# Reading a nanobody interface with an AraC family regulator

Target, an AraC family transcriptional regulator from Wenzhouxiella-type bacterium Wenzhouxiangella sp. XN24, possibly one domain of it: MAALPPAHAEETAADAELRALKQELVALNRELFLLEEELLFPASTQVAVYLSLDVGKYFALDAVELSIDDRQVAKYLYTERELDALRRGGVHRLYVGNIKSGSHELVAVLTGRGPQGREYRRATSLDFEKGLGPQQLELVLSDSEALQQPDFVVRAWE

Starting binder, a nanobody: QVQLVESGGSLVQPGGSLRLSCAASGRTRVILSMGWFRQAPGKEREFVAAILWSNDSTNYADSAKGRFTLSRDNTKNTVYLQMNSLKPDDTAVYYCAASHTERVTLTLGDVDYWGQGTQVTVSS

Here is the predicted structure of the unmutated complex.
């Protein structure tokens, strides 16, 4: 279910409903991952990083590179089938590992194609505090209508 | 946070040379492009040159081509602008700029971090 959004100046009611359904699917996938992690992985020092898409117009994702505290922890190249699943509300678990308590920095570098098919590469980051329980972080790729370009944000799940 | 510190600005005679440097510190892994802008008194800040962090590709404004060379040393956190054949028109405050976006031609809107500037004056 990969609906193209309308032109950035207008969005139809059908397009808005499709976007809302996609967001509900993303939320459901988050809940399923949390349940799976509670069943399969002890929680104490774990950190997990997920990726979700809410882009359609300004960015076609090719690859992501993740680093924590200047150490590369993941590098992933997406196939078209994987991207189709993400566009339909899938969530990709990019990294699961263990880190010490304290302050950390996650940096993500995303590579893909912009609106005119040109290569587009941009970095985003998050400072986070790791406690004694598991930490889930999500890299969300969305569109910025104001800037007519993609917006890449890393945030913690609550 | 990224901090950019420029140095090397001074007074030179026409035809002279200067080398500007800009050291980046802090969370530098988010930098994908760096470069230089300049602002002459009473004028808008304008692009001079930029370099890509990934492959050292460079681009120059027309006013700089052939006279200025942008390079990066082995530390990868410092860029240099070698300015040769300086003219009075090159008189300006030169600002280091860095971006989270990989682009060889930076607009003002592309720039995520600015330095405080270094004065270059070309006069006899």

The site consists of target strand residues Glu105, Val107, Val109, Arg118 through Ala123 and Ser125 through Asp127, plus Asp70 in a loop. The nanobody reaches it with its CDR1 and CDR3 loops. Numbering is sequential along each chain and follows no antibody scheme.

All structures and outcomes here are computed, with no binding measurements behind them. Every mutation is in the binder, and each variant is compared with its parent, the best design so far, which it replaces only by outperforming it.

## Ser54 to Tyr

What happens when Ser54 in CDR2 becomes Tyr?

The modelled interface deteriorates sharply. Serine only grazes target Arg121, and with tyrosine the binder has no reliable placement. There may be too little room for an aromatic ring.

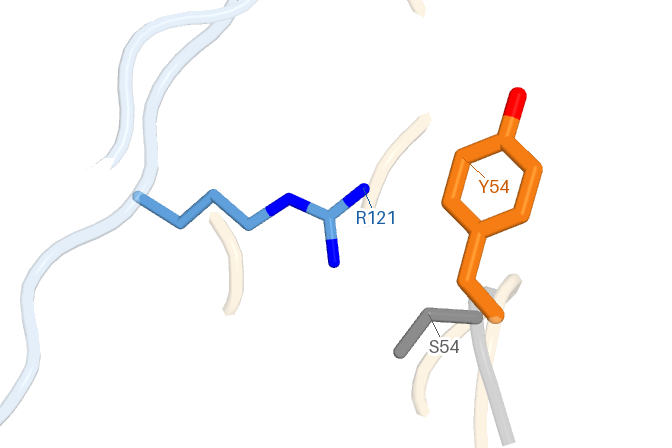
Ser54 to Tyr near target Arg121, with the old side chain gray, the new one orange and the target blue. Dashes in these pictures mark polar contacts in a single prediction; the description keeps to bonds found in a majority of the models.

## Asp112 to Arg

How does changing Asp112 to Arg in CDR3 affect the design?

Predicted affinity decreases greatly. Aspartate forms a salt bridge with target Arg122, whereas the variant cannot be positioned with confidence. Reversing the charge probably replaces attraction with repulsion.

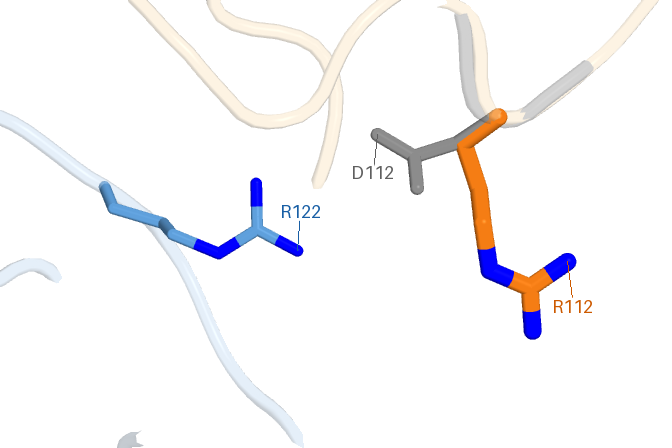
Asp112 to Arg beside target Arg122, with the variant laid onto the parent's pose.

## Val30 to Arg, Leu32 to Phe, Thr101 to Leu

What follows from Val30 to Arg and Leu32 to Phe in CDR1, with Thr101 to Leu in CDR3?

Predicted affinity is about the same, so the parent stays. Arg30 keeps valine's contact with target Val107 and adds Ala123. Phe32 covers target Arg121 through Ala123, as leucine does, and reaches Val109. Leu101 still rests on target Tyr120 but trades a hydrogen bond to Arg122 for packing. The binder shifts, and the added contacts bring no net benefit.

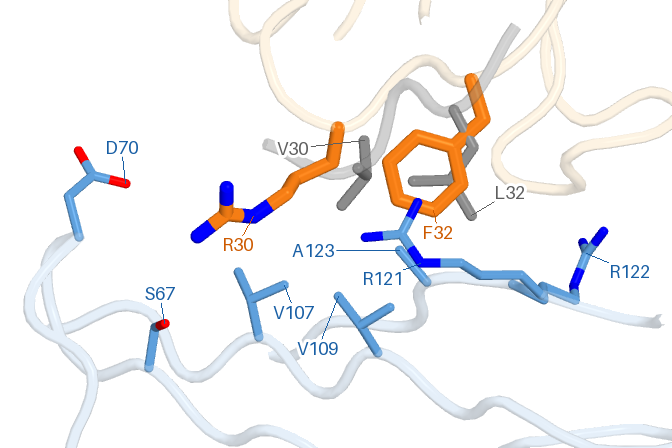
Leu32 to Phe and Val30 to Arg, with target Val107, Val109 and Arg121 through Ala123.

## Leu32 to Phe, His100 to Asp

What if Leu32 to Phe is paired with His100 to Asp in CDR3?

This pair is computed to be highly unfavorable. In the parent, Leu32 lies against target Arg121 through Ala123, while His100 packs against target Arg122 and shares a backbone hydrogen bond with Ala123. No dependable complex emerges for the variant. Since Phe32 is tolerated in the previous combination, suspicion falls on Asp100, perhaps too short and polar to replace a ring.

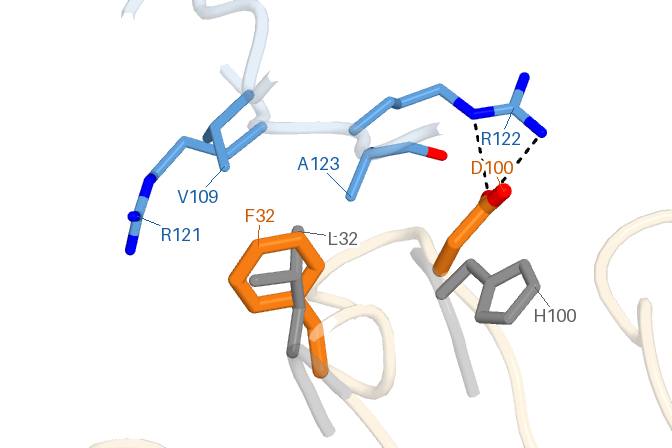
Leu32 to Phe and His100 to Asp, with target Val109 and Arg121 through Ala123.

## His100 to Leu, Glu102 to Asp

How does CDR3 respond to His100 to Leu with Glu102 to Asp?

The modelled interface deteriorates badly, leaving the binding orientation uncertain. Glu102 holds target Arg121 through packing, a salt bridge and a backbone hydrogen bond. Aspartate retains the charge but may lack the reach, while Leu100 removes the ring lying against target Arg122. Either mutation could be responsible.

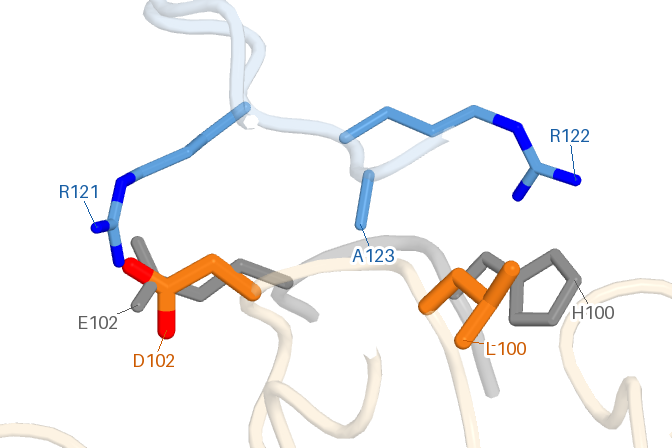
His100 to Leu and Glu102 to Asp beside target Arg121, Arg122 and Ala123.

## Arg29 to Asn, Arg103 to Gln

What is the effect of Arg29 to Asn in CDR1 and Arg103 to Gln in CDR3?

Predicted affinity decreases. Arg29 lies against target Asp70 and Val107, whereas the shorter asparagine offers only a hydrogen bond to Asp70. Arg103 brushes target Tyr120 and Gln149, and glutamine makes no lasting contact. Lost packing may explain the decline, though neither mutation is tested alone.

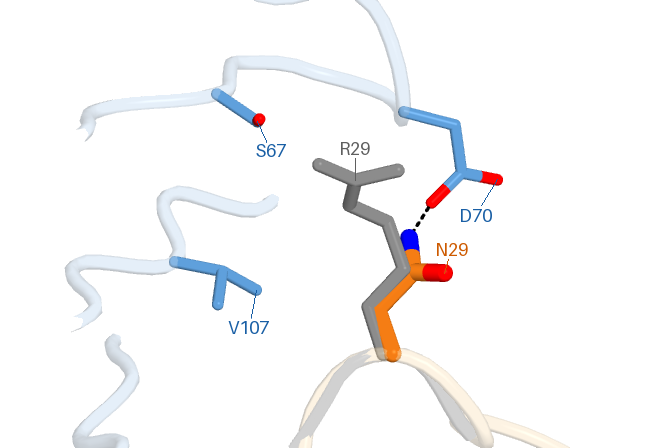
Arg29 to Asn with target Ser67, Asp70 and Val107.

## Val30 to Ala

What does Val30 to Ala do in CDR1?

The modelled interface improves greatly, and this variant becomes the parent. Valine presses against target Val107, while alanine only skims Val107, Ala123 and Ser125. Nearby, binder Arg27 gains packing against target Asp127. Alanine's own contacts do not explain the gain, but removing a branched side chain may let the loop settle more comfortably.

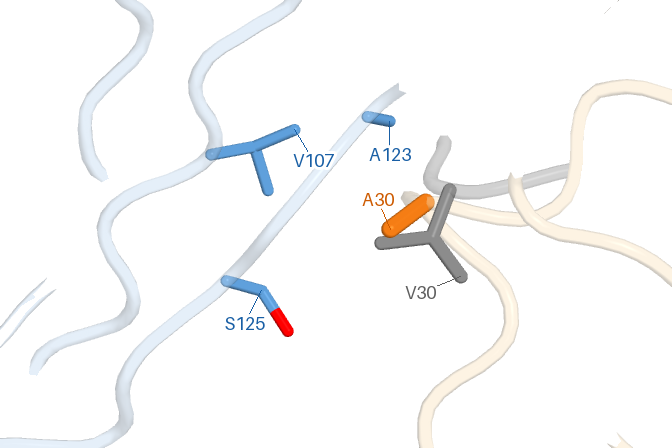
Val30 to Ala with target Val107, Ala123 and Ser125.

## Arg29 to Leu, Ala30 to Tyr, Arg103 to Met

How do Arg29 to Leu, Ala30 to Tyr and Arg103 to Met fare together?

They are computed to be strongly unfavorable, and no convincing bound arrangement results. In this parent, Arg29 touches target Asp69 and Asp70 and forms a salt bridge with Glu105, while Arg103 grazes target Tyr120. Leucine cannot make that bridge, and tyrosine may crowd alanine's place near target Val107. These effects cannot be separated here.

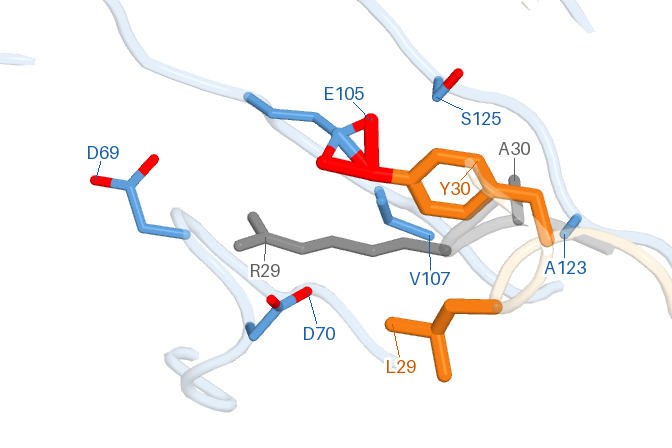
Ala30 to Tyr and Arg29 to Leu, with target Asp70, Glu105, Val107 and Ala123.

## Leu32 to Ile

What happens when Leu32 in CDR1 becomes Ile?

Predicted affinity decreases steeply. Leucine fits against target Arg121 through Ala123, but its isomer leaves the binder without a trustworthy placement. Isoleucine branches closer to the backbone than either leucine or the previously tolerated phenylalanine, which suggests that shape matters as well as hydrophobicity.

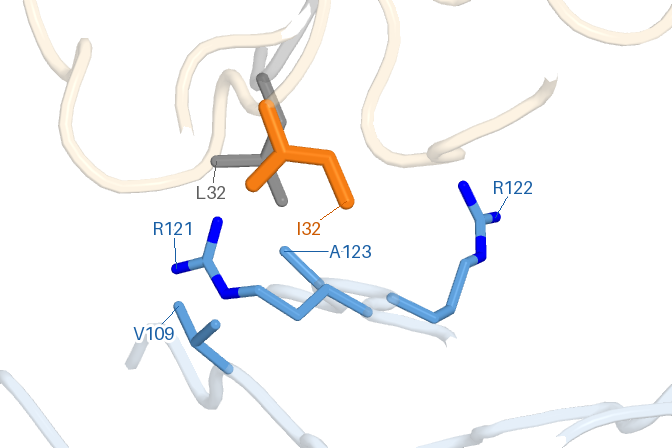
Leu32 to Ile with target Val109 and Arg121 through Ala123.

## Asp56 to Gly, His100 to Phe

What comes of Asp56 to Gly in CDR2 with His100 to Phe in CDR3?

Predicted affinity increases, and both mutations are carried forward. Phe100 preserves histidine's packing against target Arg122 and its backbone hydrogen bond with Ala123, and now packs against Ala123 too. Neither residue at binder position 56 makes steady target contact. The nonpolar ring is the more visible explanation, although glycine could help indirectly.

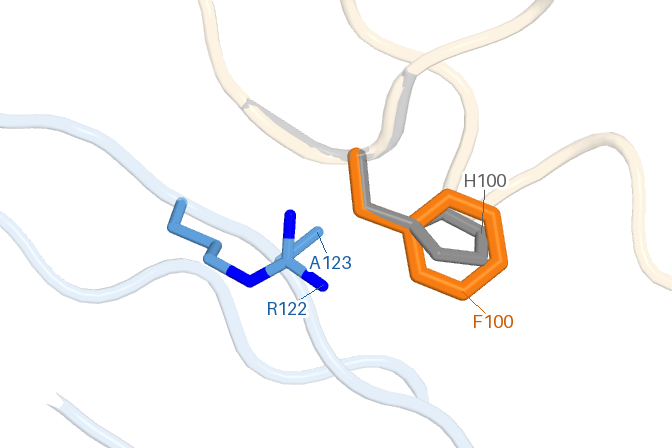
His100 to Phe beside target Arg122 and Ala123.

## Thr101 to Leu

What does Thr101 to Leu do by itself?

Predicted affinity barely changes, and the parent is retained. Both side chains rest against target Tyr120, but leucine lacks the hydroxyl for a hydrogen bond to target Arg122. That bond appears dispensable when leucine fills the position.

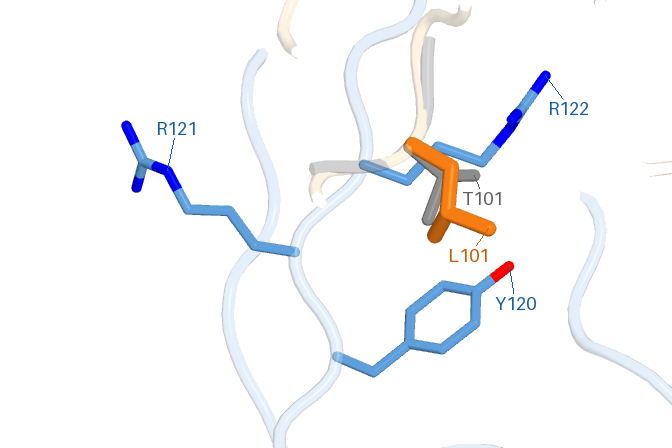
Thr101 to Leu with target Tyr120, Arg121 and Arg122.

## Arg29 to Leu, Thr105 to Asp, Asp112 to Asn

What results when Arg29 to Leu joins the CDR3 mutations Thr105 to Asp and Asp112 to Asn?

The modelled interface deteriorates severely. Leu29 keeps arginine's packing and adds target Val107, but forfeits salt bridges to target Asp70 and Glu105. Binder Asp105, like threonine, finds no steady partner. Neutral Asn112 loses the bridge to target Arg122, while binder Phe100 and Thr101 also lose their hold on that arginine. Asp112 may therefore help position it for the rest of the loop.

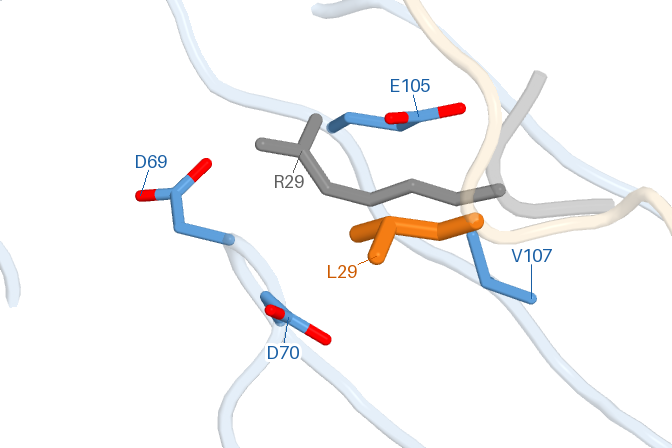
Arg29 to Leu with target Asp69, Asp70, Glu105 and Val107.

## Arg29 to Leu, Ser57 to Arg, Thr101 to Leu

How do Arg29 to Leu and Thr101 to Leu perform with Ser57 to Arg in CDR2?

The combination is computed to be roughly neutral and is not kept. Leu29 touches target Asp70 and Glu105 without arginine's salt bridges, and Leu101 retains target Tyr120 without the hydrogen bond to Arg122. Binder position 57 has no stable contact before or after, while Ala30 gains packing against target Val107. The Arg29 bridges thus seem replaceable.

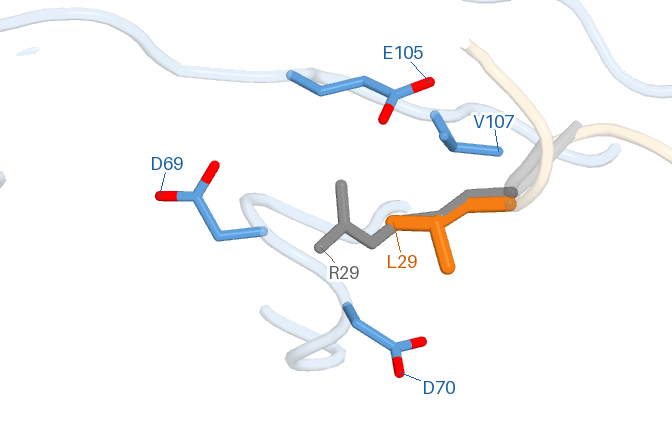
Arg29 to Leu beside target Asp69, Asp70, Glu105 and Val107.

## Leu32 to His, Thr101 to Phe

What happens with Leu32 to His and Thr101 to Phe?

A large decrease in predicted affinity follows, with no well-defined complex. Histidine puts a polar ring where leucine meets target Arg121 through Ala123. Phenylalanine adds bulk where threonine contacts target Tyr120 and Arg122. The sensitivity of binder position 32 makes histidine a plausible cause, but Phe101 may contribute.

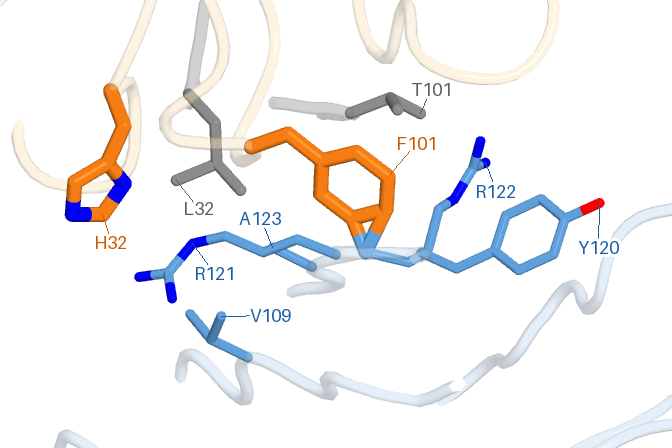
Thr101 to Phe and Leu32 to His, with target Val109 and Tyr120 through Ala123.

## Ala30 to Ile, Phe100 to His, Glu102 to Asn

Where do Ala30 to Ile, Phe100 to His and Glu102 to Asn leave the design?

The set is computed to be very unfavorable, and the binder's placement becomes unreliable. Isoleucine restores branching near target Val107, histidine replaces the ring that packs against target Ala123, and asparagine cannot form glutamate's salt bridge with target Arg121. Each could carry a cost.

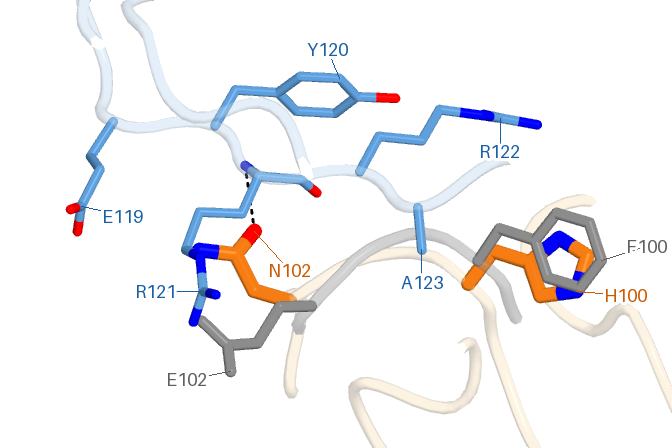
Glu102 to Asn and Phe100 to His, with target Glu119 through Ala123.

## Arg29 to Leu, Thr101 to Leu, Thr105 to Asp

What is the result of combining Arg29 to Leu, Thr101 to Leu and Thr105 to Asp?

The modelled interface improves, making this variant the parent. Leu29 packs against target Asp70 and Glu105, and Leu101 against target Tyr120, both giving up their predecessors' polar bonds. Where threonine has no steady contact, binder Asp105 forms a salt bridge with target Arg118. Binder Arg103 now also leans on that arginine and hydrogen bonds to the backbone of target Glu119.

Both leucines appear in a neutral variant, so the new contacts around target Arg118 are the likeliest source of the gain. Context seems to matter, since Asp105 makes no such bridge in the variant carrying Asn112.

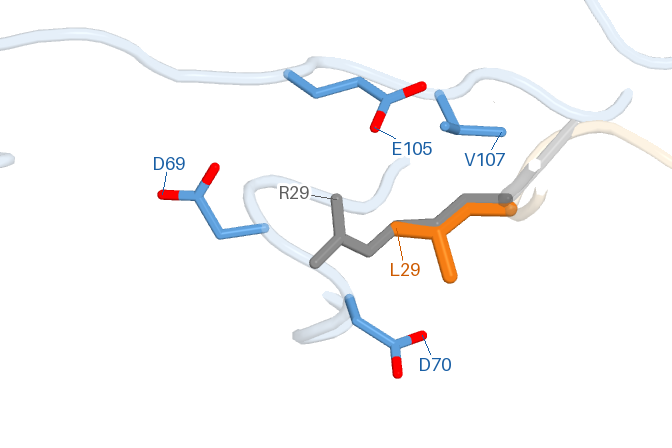
Arg29 to Leu near target Asp69, Asp70, Glu105 and Val107.

## Arg103 to Ser, Asp112 to Asn

How does the design respond to Arg103 to Ser and Asp112 to Asn in CDR3?

Predicted affinity decreases, so the parent stands. Serine removes a positive charge close to target Arg118, but also loses the packing there and the hydrogen bond to target Glu119. Binder Asp105 loses its salt bridge as well. Asn112 gives up the bridge to target Arg122, and binder Phe100 again stops packing against that residue. Together, these losses appear to outweigh any relief from repulsion.

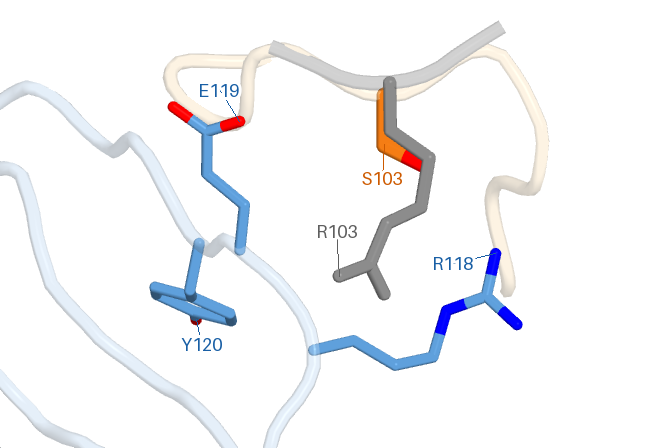
Arg103 to Ser with target Arg118, Glu119 and Tyr120.

## The resulting design

The best design carries Arg29 to Leu, Val30 to Ala, Asp56 to Gly, His100 to Phe, Thr101 to Leu and Thr105 to Asp. Its interface is modelled with confidence, and its predicted affinity is far above that of the starting nanobody.

Final sequence: QVQLVESGGSLVQPGGSLRLSCAASGRTLAILSMGWFRQAPGKEREFVAAILWSNGSTNYADSAKGRFTLSRDNTKNTVYLQMNSLKPDDTAVYYCAASFLERVDLTLGDVDYWGQGTQVTVSS

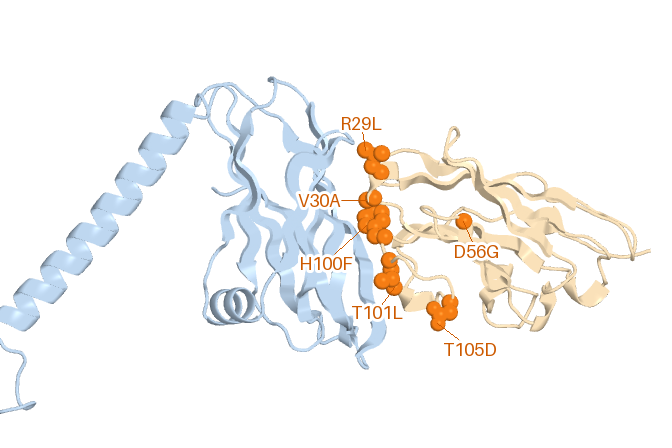
The final complex, with the target pale blue, the binder pale orange and side chains that differ from the start as orange spheres.

## What this target wants from a binder

The predictions favor a CDR3 that meets the target's arginine-rich strand with acidic side chains: binder Glu102 for target Arg121, Asp112 for target Arg122 and Asp105 for target Arg118. Backbone hydrogen bonds from binder positions 100, 102 and 103 align the loop with that strand. Packing comes from a ring at 100, preferably phenylalanine, and from Arg103, while 101 accepts threonine or leucine.

In CDR1, the models favor a small alanine at 30 and leucine at 32, with Arg27 pairing with target Asp127. Position 29 accommodates arginine or leucine, both able to pack against target Asp70.

The clearest changes to avoid are tyrosine at 54, isoleucine at 32 and a positive charge at 112. Evidence from combined mutations also argues against neutralizing Asp112, shortening Glu102, removing the ring at 100 or enlarging Ala30.